# Nanobody design review: a mycobacterial anti-sigma factor antagonist

Target, an anti-sigma factor antagonist from Mycobacteriaceae: MQQFTEREVDGVIVVAAMGAVDMLTAPQLQDVITAAAQRKPSGLIVDMTEVDFLGSAGMQVLMASRNKLDPQTRFAVVADGPATSRPLKITGIADYIEMFSALDVALTNFSS

Starting nanobody (VHH): QVQLVESGGGVVQPGRSLRLSCAASGFTLSDYDTGWYRQAPGKQRELVADIERILGIIRYADSVKGRFTISRDNSKNTMYLQMNSLKPEDTAVYYCARFNLEDPYYNYWGQGTQVTVSS

Predicted structure:
């Protein structure tokens, strides 16, 4: 079972993550996001619904991705829970990265 | 120069205890995510325990909860892993590590210390 997978929805790439995003796994997340970004999608969403731990390594990958993406690619994360949205809010990263509580909400927002 | 040096490994009987030390130099332990990892022959390196720097959250692998305790002594810039009730499945090379904020592909690892629990 792959911890990080991708799929495309109407020009938006969704990178789905599960489990822990930490020092051991954050490089793999970065690889998937980098590969997805090279396709120059209209949007890129990191869906962390199934993430049970988001450490500093994972948060740095998200910030680095936000900073490196083509200006034409809209970037957001799906995070709603103590393992993901809480550390993003406490660190202040939520002020710099769009966050949605659910994937369907994010996809609807990206199509408007 | 960032450096991590593990010590305290050895060969012990099941049920015994060991305490591993990770002496850090070139950086302050509390400024980074740091932790203990292990790798048994033929297996992938896995988390044993870590300390997240921002929230101070400590995690343990399920297989070691209640038996292992991670701690730090900031005055000595040293991280510890107290390993109680050791089992043969704890046999591995144990590493301490620090996350590399500048390049997540090139984290900082110690040389490793062997722990062998003979059945």
């Amino acid at each position: 079972m792959q911890q990080f997978t991708e799929r495309e929805v109407d020009g938006v790439i969704v990178v789905a993550a599960m489990g822990a995003v930490d020092m051991l796994t954050a490089p793999q997340l970065q690889d998937v996001i980098t590969a997805a970004a090279q396709r120059k999608p209209s949007g890129l969403i990191v869906d962390m619904t199934e993430v049970d731990f988001l450490g500093s390594a994972g948060m740095q990958v998200l910030m680095a991705s936000r900073n490196k993406l083509d200006p034409q690619t809209r970037f957001a994360v799906v995070a709603d829970g103590p393992a993901t949205s809480r550390p993003l809010k406490i660190t202040g990263i939520a002020d710099y990265i769009e966050m949605f509580s659910a994937l369907d909400v994010a996809l609807t927002n990206f199509s408007s | 120069q960032v450096q991590l040096v593990e010590s305290g490994g050895g060969v012990v009987q099941p049920g015994r205890s060991l305490r591993l030390s990770c002496a850090a130099s070139g950086f302050t332990l509390s400024d980074y995510d740091t932790g203990w990892y292990r790798q048994a022959p033929g297996k992938q390196r896995e988390l044993v325990a870590d300390i997240e720097r921002i929230l101070g959250i400590i995690r343990y692998a399920d297989s070691v909860k209640g038996r292992f305790t991670i701690s730090r002594d900031n005055s000595k810039n040293t991280m510890y892993l107290q390993m109680n009730s050791l089992k043969p499945e704890d046999t591995a090379v144990y590493y301490c590590a620090r996350f590399n904020l500048e390049d997540p592909y090139y984290n900082y690892w110690g040389q490793g210390t062997q722990v062998t629990v003979s059945s």

The site combined target loop residues Asp22, Met23, Leu24 and Phe53 with helical surfaces around target Pro27–Asp31, Ser56–Val61 and Arg86–Thr91. In the starting complex, CDR1 met target Ser56, CDR2 reached from target Asp22 to Thr91, and CDR3 and the framework surrounded target Met23.

All structures and outcomes here were computed, with a prediction rather than an assay deciding each comparison. Numbering is sequential along each chain and follows no antibody scheme. Target residues are labelled as such, and all others belong to the binder. Each step was made on, and compared with, the best design so far, called the incumbent.

## CDR3 and the CDR2 tip against the helices

Step 1. With p.Leu55Gly + p.Phe99Ala + p.Pro104Leu, predicted affinity rose, and the variant became the incumbent. In CDR3, Ala99 kept target Met23 but gave up target Ala57 and Gln60. Leu104 took up both, leaving the proline's contact with target Gln30, while Leu101 settled against target Ser56 and Ala57. Gly55 in CDR2 lost target Pro87 and Ile90. A smaller residue at 99 may have made room for the leucines, though no replacement could be credited alone.

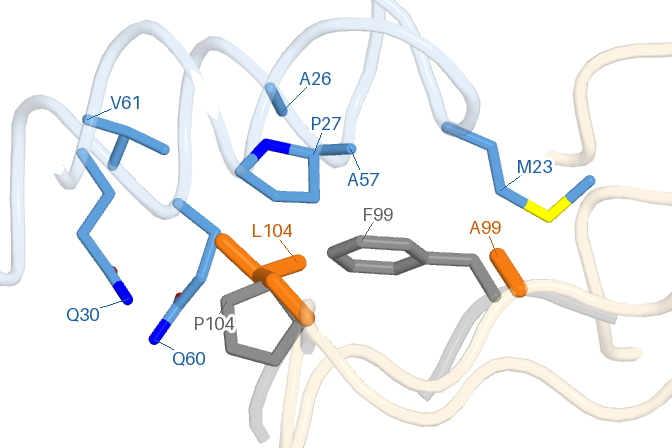
Replacements p.Pro104Leu + p.Phe99Ala near target Met23, Gln30, Ala57 and Gln60, with old side chains gray, new ones orange and target residues blue. Dashes in these pictures mark polar contacts in a single prediction; the text follows the consensus of the predictions, so the two can differ.

Step 2. The p.Asp50Tyr + p.Leu101Gly + p.Leu104Pro variant's modelled binding fell far short of the incumbent's. Tyr50 added packing against target Met23 and Phe53, but Arg59, also in CDR2, lost its salt bridge to target Asp22. Gly101 exchanged packing on target Ser56 and Ala57 for a backbone hydrogen bond to target Gln60, and Pro104 lay toward target Pro27 and Gln30. The new contacts apparently did not repay the losses.

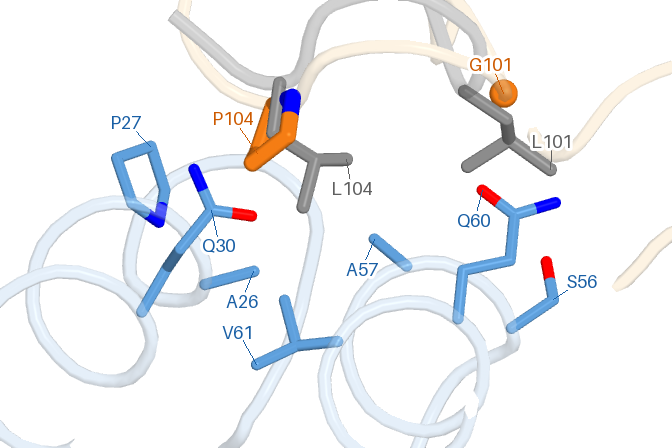
Replacements p.Leu104Pro + p.Leu101Gly beside target Pro27, Gln30, Ser56, Ala57 and Gln60.

Step 3. In the model, p.Gly55Leu appeared to leave the nanobody better at binding, and it was carried forward. Glycine had made no lasting contact, whereas leucine rested on target Ile90, and Asp33 gained packing against target Ser56. This lone replacement suggested a benefit from covering the helix's nonpolar surface.

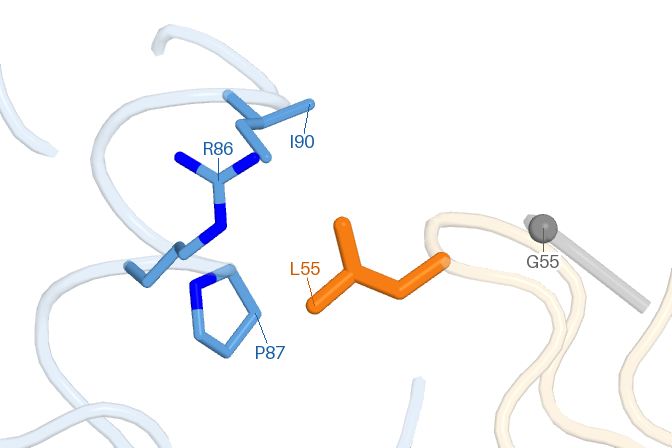
Replacement p.Gly55Leu facing target Arg86, Pro87 and Ile90.

Step 4. The p.Ala99Phe + p.Tyr105His + p.Asn107Gly variant was predicted to be far less able to bind. Phe99 reached target Ser56 and Ala57, which Leu101 lost. His105 preserved the hydrogen bond to target Asp31 but not that to target Gln30, and Gly107 lacked the amide that had bonded to the backbone of target Met23. Any of these CDR3 changes could have contributed.

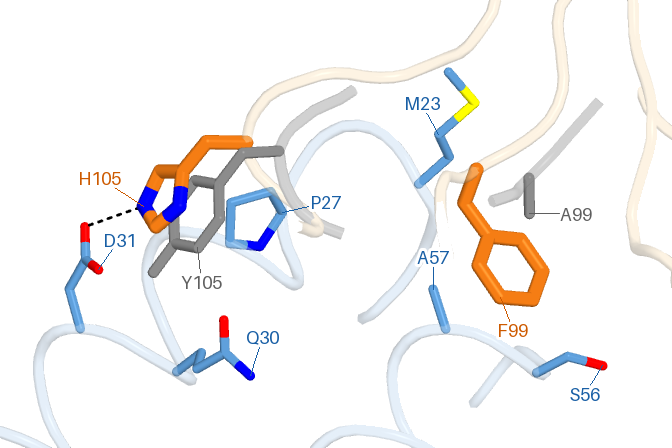
Replacements p.Tyr105His + p.Ala99Phe with target Met23, Gln30, Asp31 and Ser56.

Step 5. Owing to p.Glu52Asn + p.Leu101Asp + p.Leu104Trp, the modelled complex weakened greatly. Glu52 had lain against target Phe53, and the leucines against the target Ser56–Val61 helix. The variant could not be placed reliably, so a penalty for burying charge at 101 or adding bulk at 104 remained conjecture.

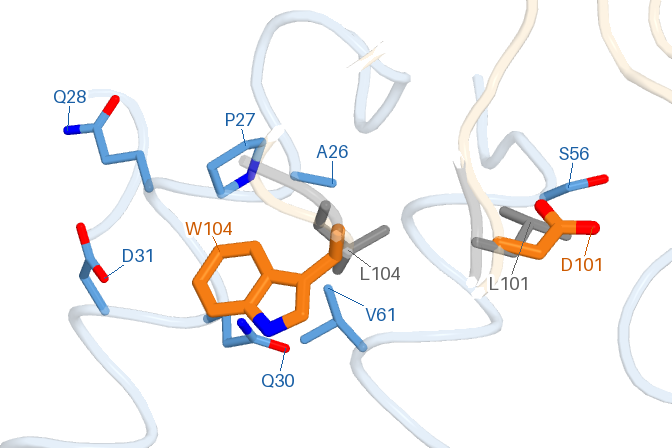
Replacements p.Leu104Trp + p.Leu101Asp laid onto the incumbent's pose, near target Pro27, Gln30, Ser56 and Val61.

Step 6. With p.Arg53Gln + p.Leu55Phe + p.Leu104Tyr, computed affinity fell sharply. Gln53 lost the arginine's hydrogen bond to target Ser56, while Phe55 added target Pro87. Tyr104 left target Ala57, reached target Ala64 and bonded to the backbone of target Gln60. Leu101 again came away from target Ser56 and Ala57, suggesting that the new contacts came at the expense of CDR3's fit.

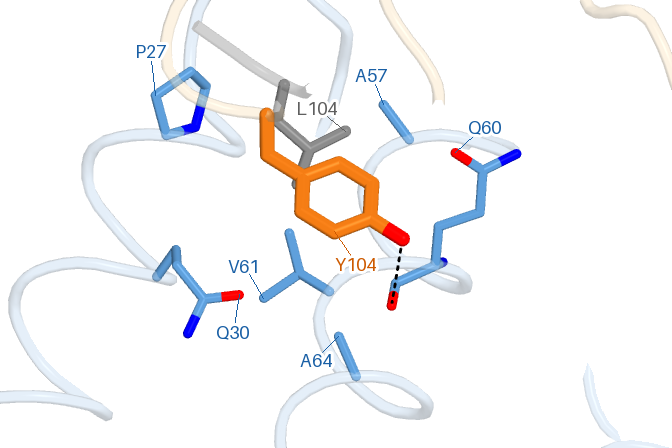
Replacement p.Leu104Tyr alongside target Ala57, Gln60, Val61 and Ala64.

Step 7. In predicted binding, p.Ala97Pro + p.Ala99Val + p.Leu101Lys underperformed the incumbent by a wide margin. Positions 97 and 99 still touched target Met23. Lys101 made a backbone hydrogen bond to target Gln60 but none of leucine's packing, and framework Tyr37 lost target Met23. Charge at 101 or proline's backbone constraint could have been responsible, while valine's share was unresolved.

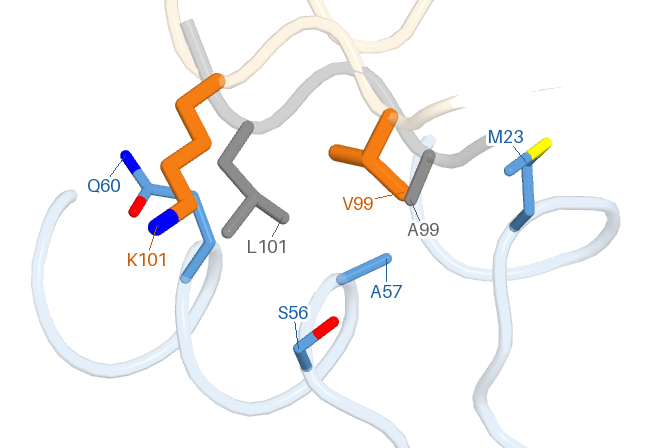
Replacements p.Leu101Lys + p.Ala99Val among target Met23, Ser56, Ala57 and Gln60.

Step 8. In the model, p.Ala99Phe alone appeared to leave the nanobody much worse at binding. Alanine had touched only target Met23, whereas the ring also covered target Ser56, Ala57 and Gln60. Leu101 lost target Ser56 and Ala57, and Leu104 shifted from target Gln60 toward target Ala26 and Pro27. Phenylalanine probably gained its contacts by displacing neighbours better suited to that surface.

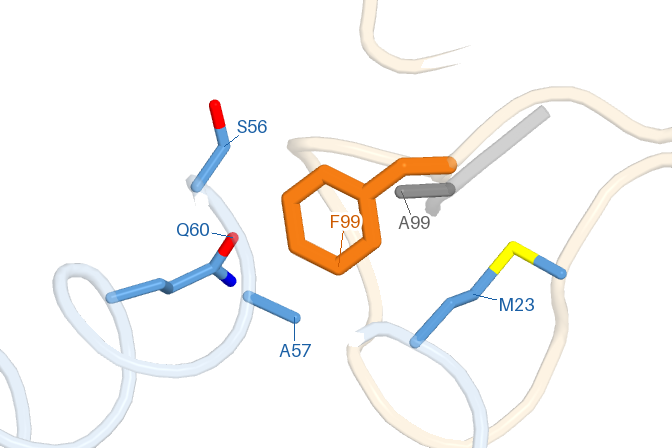
Replacement p.Ala99Phe with target Met23, Ser56, Ala57 and Gln60.

## Around target Asp22, Met23 and Phe53

Step 9. The p.Asp50Tyr + p.Arg53Ile + p.Asn107Asp variant was expected to be less able to bind. Unlike aspartate, Tyr50 lay against target Asp22, Met23 and Phe53. As in step 2, the Arg59 salt bridge disappeared, hinting at competition for space. Ile53 also lost the hydrogen bond to target Ser56, and Asp107, without an amide donor, lost that to the backbone of target Met23.

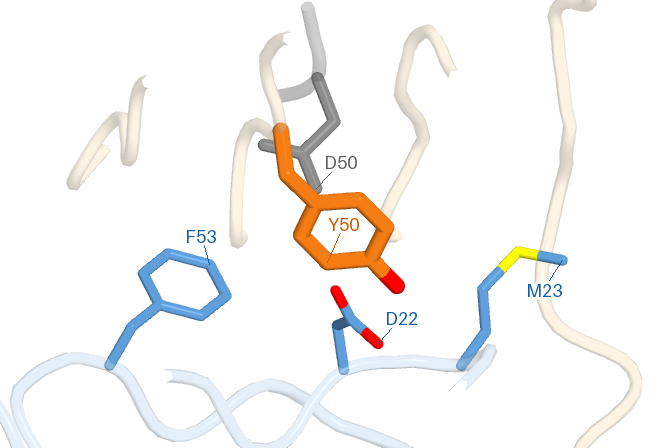
Replacement p.Asp50Tyr beside target Asp22, Met23 and Phe53.

Step 10. Owing to p.Glu52Tyr + p.Arg59Gly + p.Tyr105Trp, the predicted complex weakened markedly. Position 52 moved from target Phe53 to target Ser56, Met59 and Thr91. Gly59 could not pair with target Asp22, and Trp105 kept target Pro27 without tyrosine's hydrogen bonds to target Gln30 and Asp31. Losing polar partners in two regions plausibly outweighed the new packing.

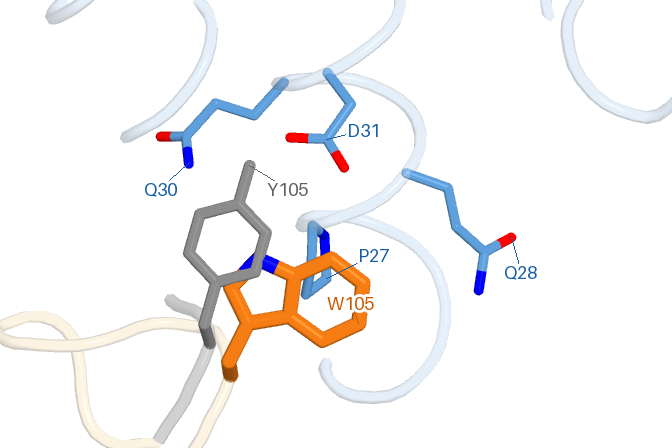
Replacement p.Tyr105Trp near target Pro27, Gln30 and Asp31.

Step 11. With p.Arg59Phe + p.Arg98Val + p.Leu101His, predicted affinity dropped steeply. No dependable pose emerged. The replacements removed the charge paired with target Asp22, an arginine that grazed target Met23, and the leucine on target Ser56, Ala57 and Gln60, but their effects could not be separated.

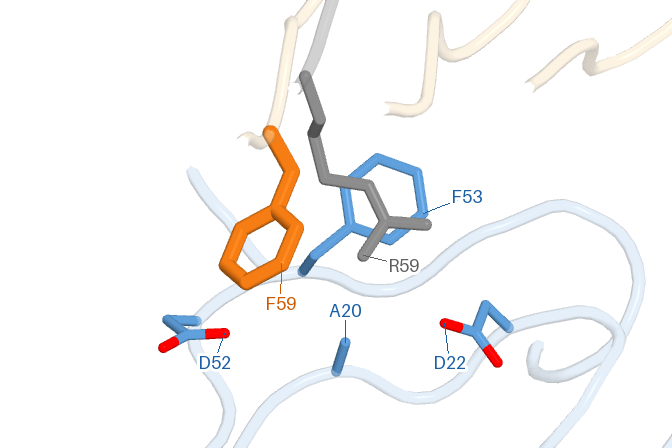
Replacement p.Arg59Phe with target Ala20, Asp22, Asp52 and Phe53.

Step 12. The p.Arg59Met + p.Leu104Phe + p.Asn107Tyr variant's computed binding trailed far behind the incumbent's. Its placement was too uncertain to assign contacts. Chemically, methionine could not reproduce the salt bridge to target Asp22, and the rings may have fitted poorly where leucine had met target Ala57 and asparagine had bonded to target Met23.

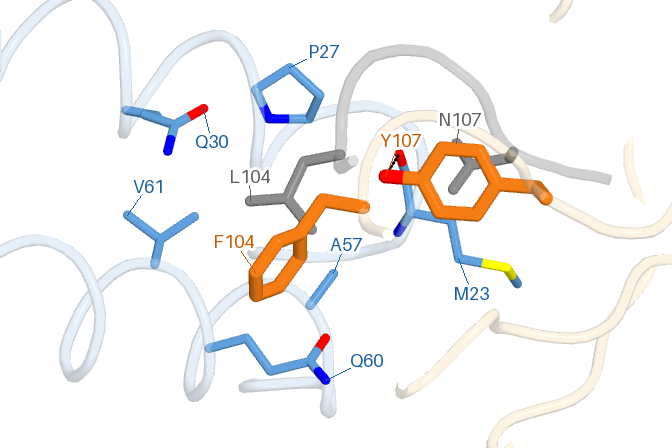
Replacements p.Leu104Phe + p.Asn107Tyr near target Met23, Pro27, Ala57 and Val61.

## The binder loops around target Ser56 and Met23

Step 13. In the model, p.Asp33Phe appeared to leave the nanobody far worse at binding. Asp33 in CDR1 had hydrogen-bonded to both the backbone and side chain of target Ser56. Phenylalanine could do neither and needed more room, a likely explanation, although the variant gave no trustworthy pose.

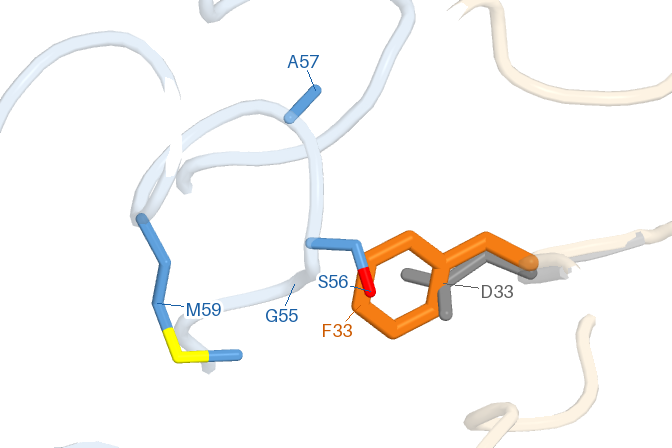
Replacement p.Asp33Phe laid onto the incumbent's pose, beside target Gly55, Ser56, Ala57 and Met59.

Step 14. The p.Leu55Gly + p.Ile58Thr + p.Leu104Pro variant was predicted to be much less able to bind. Gly55 lost target Ile90, Pro104 only brushed the target, and position 58 had no stable contact before or after. The nanobody shifted, gaining framework contacts along target Asp22–Leu24 while Asp33 and Arg53 each lost a hydrogen bond to target Ser56. Removing two leucine supports together may have allowed the movement.

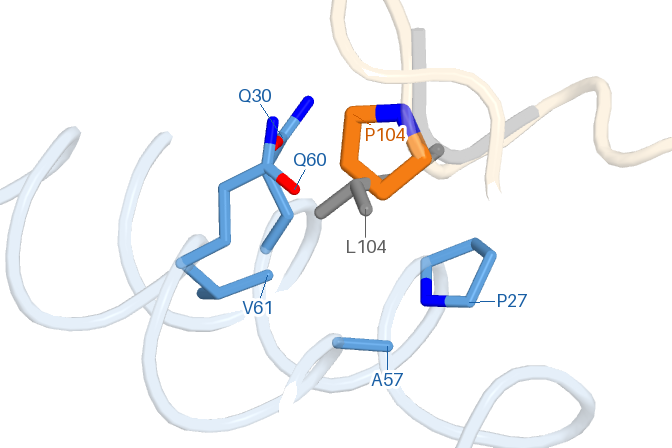
Replacement p.Leu104Pro among target Pro27, Gln30, Ala57, Gln60 and Val61.

Step 15. Owing to p.Arg53Val + p.Ala99Val + p.Leu104Pro, the modelled complex strengthened, and this variant became the incumbent. Val53 gave up the hydrogen bond to target Ser56, but Ile54 and Leu55 gained target Pro87, and Ile57 gained target Phe53. Leu55 left target Ile90. Position 99 moved from target Met23 to target Ala57, which Leu101 released, and Pro104 sat on target Gln30 and Val61. CDR2 repacking and a modest enlargement at 99 may both have helped. Val99 and Pro104 had each appeared in losing combinations, so those losses had not ruled them out.

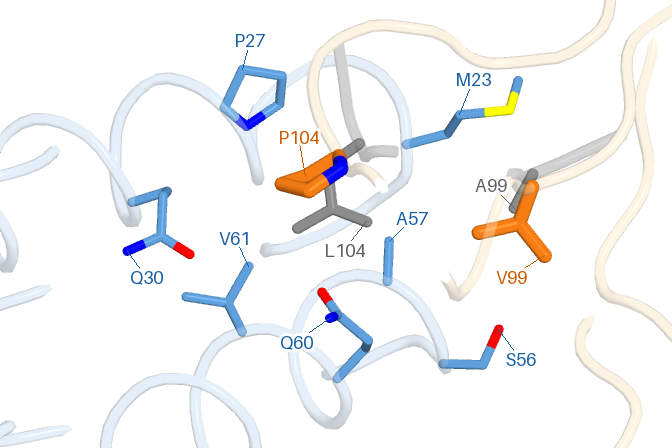
Replacements p.Leu104Pro + p.Ala99Val with target Met23, Gln30, Ala57 and Val61.

Step 16. With p.Glu52Asp, predicted affinity stayed about where it was, and the incumbent was retained. Both acids rested against target Phe53, suggesting that this contact did not need glutamate's extra length.

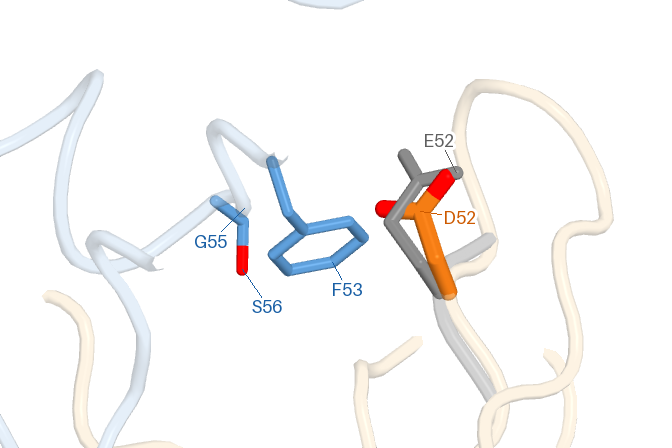
Replacement p.Glu52Asp near target Phe53, Gly55 and Ser56.

Step 17. The p.Arg98His variant's modelled binding underperformed the incumbent's. Both residues merely grazed target Met23 from the base of CDR3, so the contacts did not explain the decline.

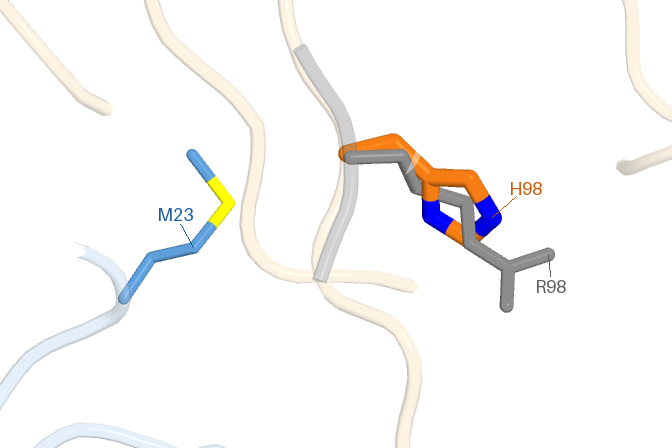
Replacement p.Arg98His beside target Met23.

Step 18. In the model, p.Glu52Tyr + p.Ala97Tyr + p.Pro104Phe appeared to leave the nanobody far poorer at binding. Rings replaced the residues lying on target Phe53, on target Met23, and on target Gln30 and Val61, respectively. Crowding was plausible, but there was no reliable pose to confirm it.

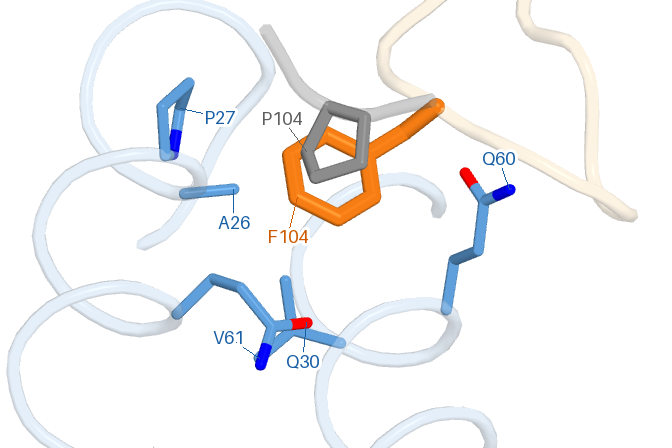
Replacement p.Pro104Phe near target Pro27, Gln30, Gln60 and Val61.

## The whole interface

The best design came from step 15 and was predicted to bind far better than the start. Because Leu55 and Pro104 had both returned, its net change was only p.Arg53Val + p.Phe99Val.

Its sequence: QVQLVESGGGVVQPGRSLRLSCAASGFTLSDYDTGWYRQAPGKQRELVADIEVILGIIRYADSVKGRFTISRDNSKNTMYLQMNSLKPEDTAVYYCARVNLEDPYYNYWGQGTQVTVSS

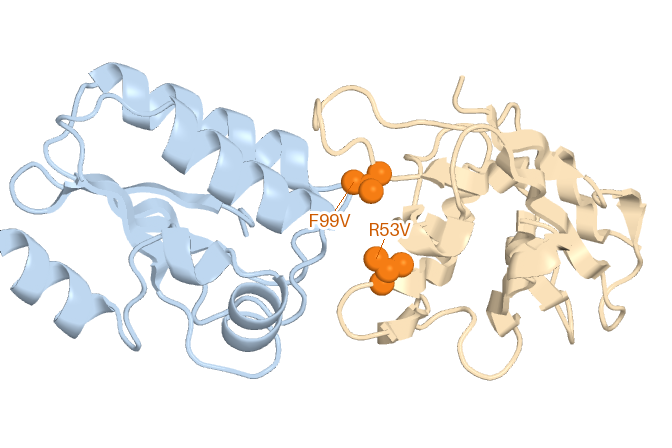
The whole final complex, with the target pale blue, the binder pale orange and side chains differing from the start as orange spheres.

The predictions favored a compact CDR3 against the target Ser56–Val61 helix: alanine or valine at 99, Leu101 on target Ser56, and leucine or proline at 104, depending on the surrounding sequence. In CDR2 they favored aliphatic cover for target Pro87, Ile90 and Thr91, supplied by Ile54 and Leu55, although only the leucine was tested. Position 53 could do without its hydrogen bond, and either acid served at 52.

The favored polar contacts were Asp33 with target Ser56, Arg59 with target Asp22, Tyr105 with target Asp31, and Asn107 with the backbone of target Met23. Of these, only Asp33 was replaced alone. Small Ala97 and the framework aromatics Tyr37 and Trp109 completed the cover over target Met23 and Leu24.

The predictions argued most directly against phenylalanine at 33 or 99 and, less strongly, histidine at 98. Combined replacements also cautioned against tyrosine at 50, aromatics at 104, and giving up Arg59 or Leu101. Overall, they favored side chains that fitted their own patch of the target while leaving their neighbours' contacts in place.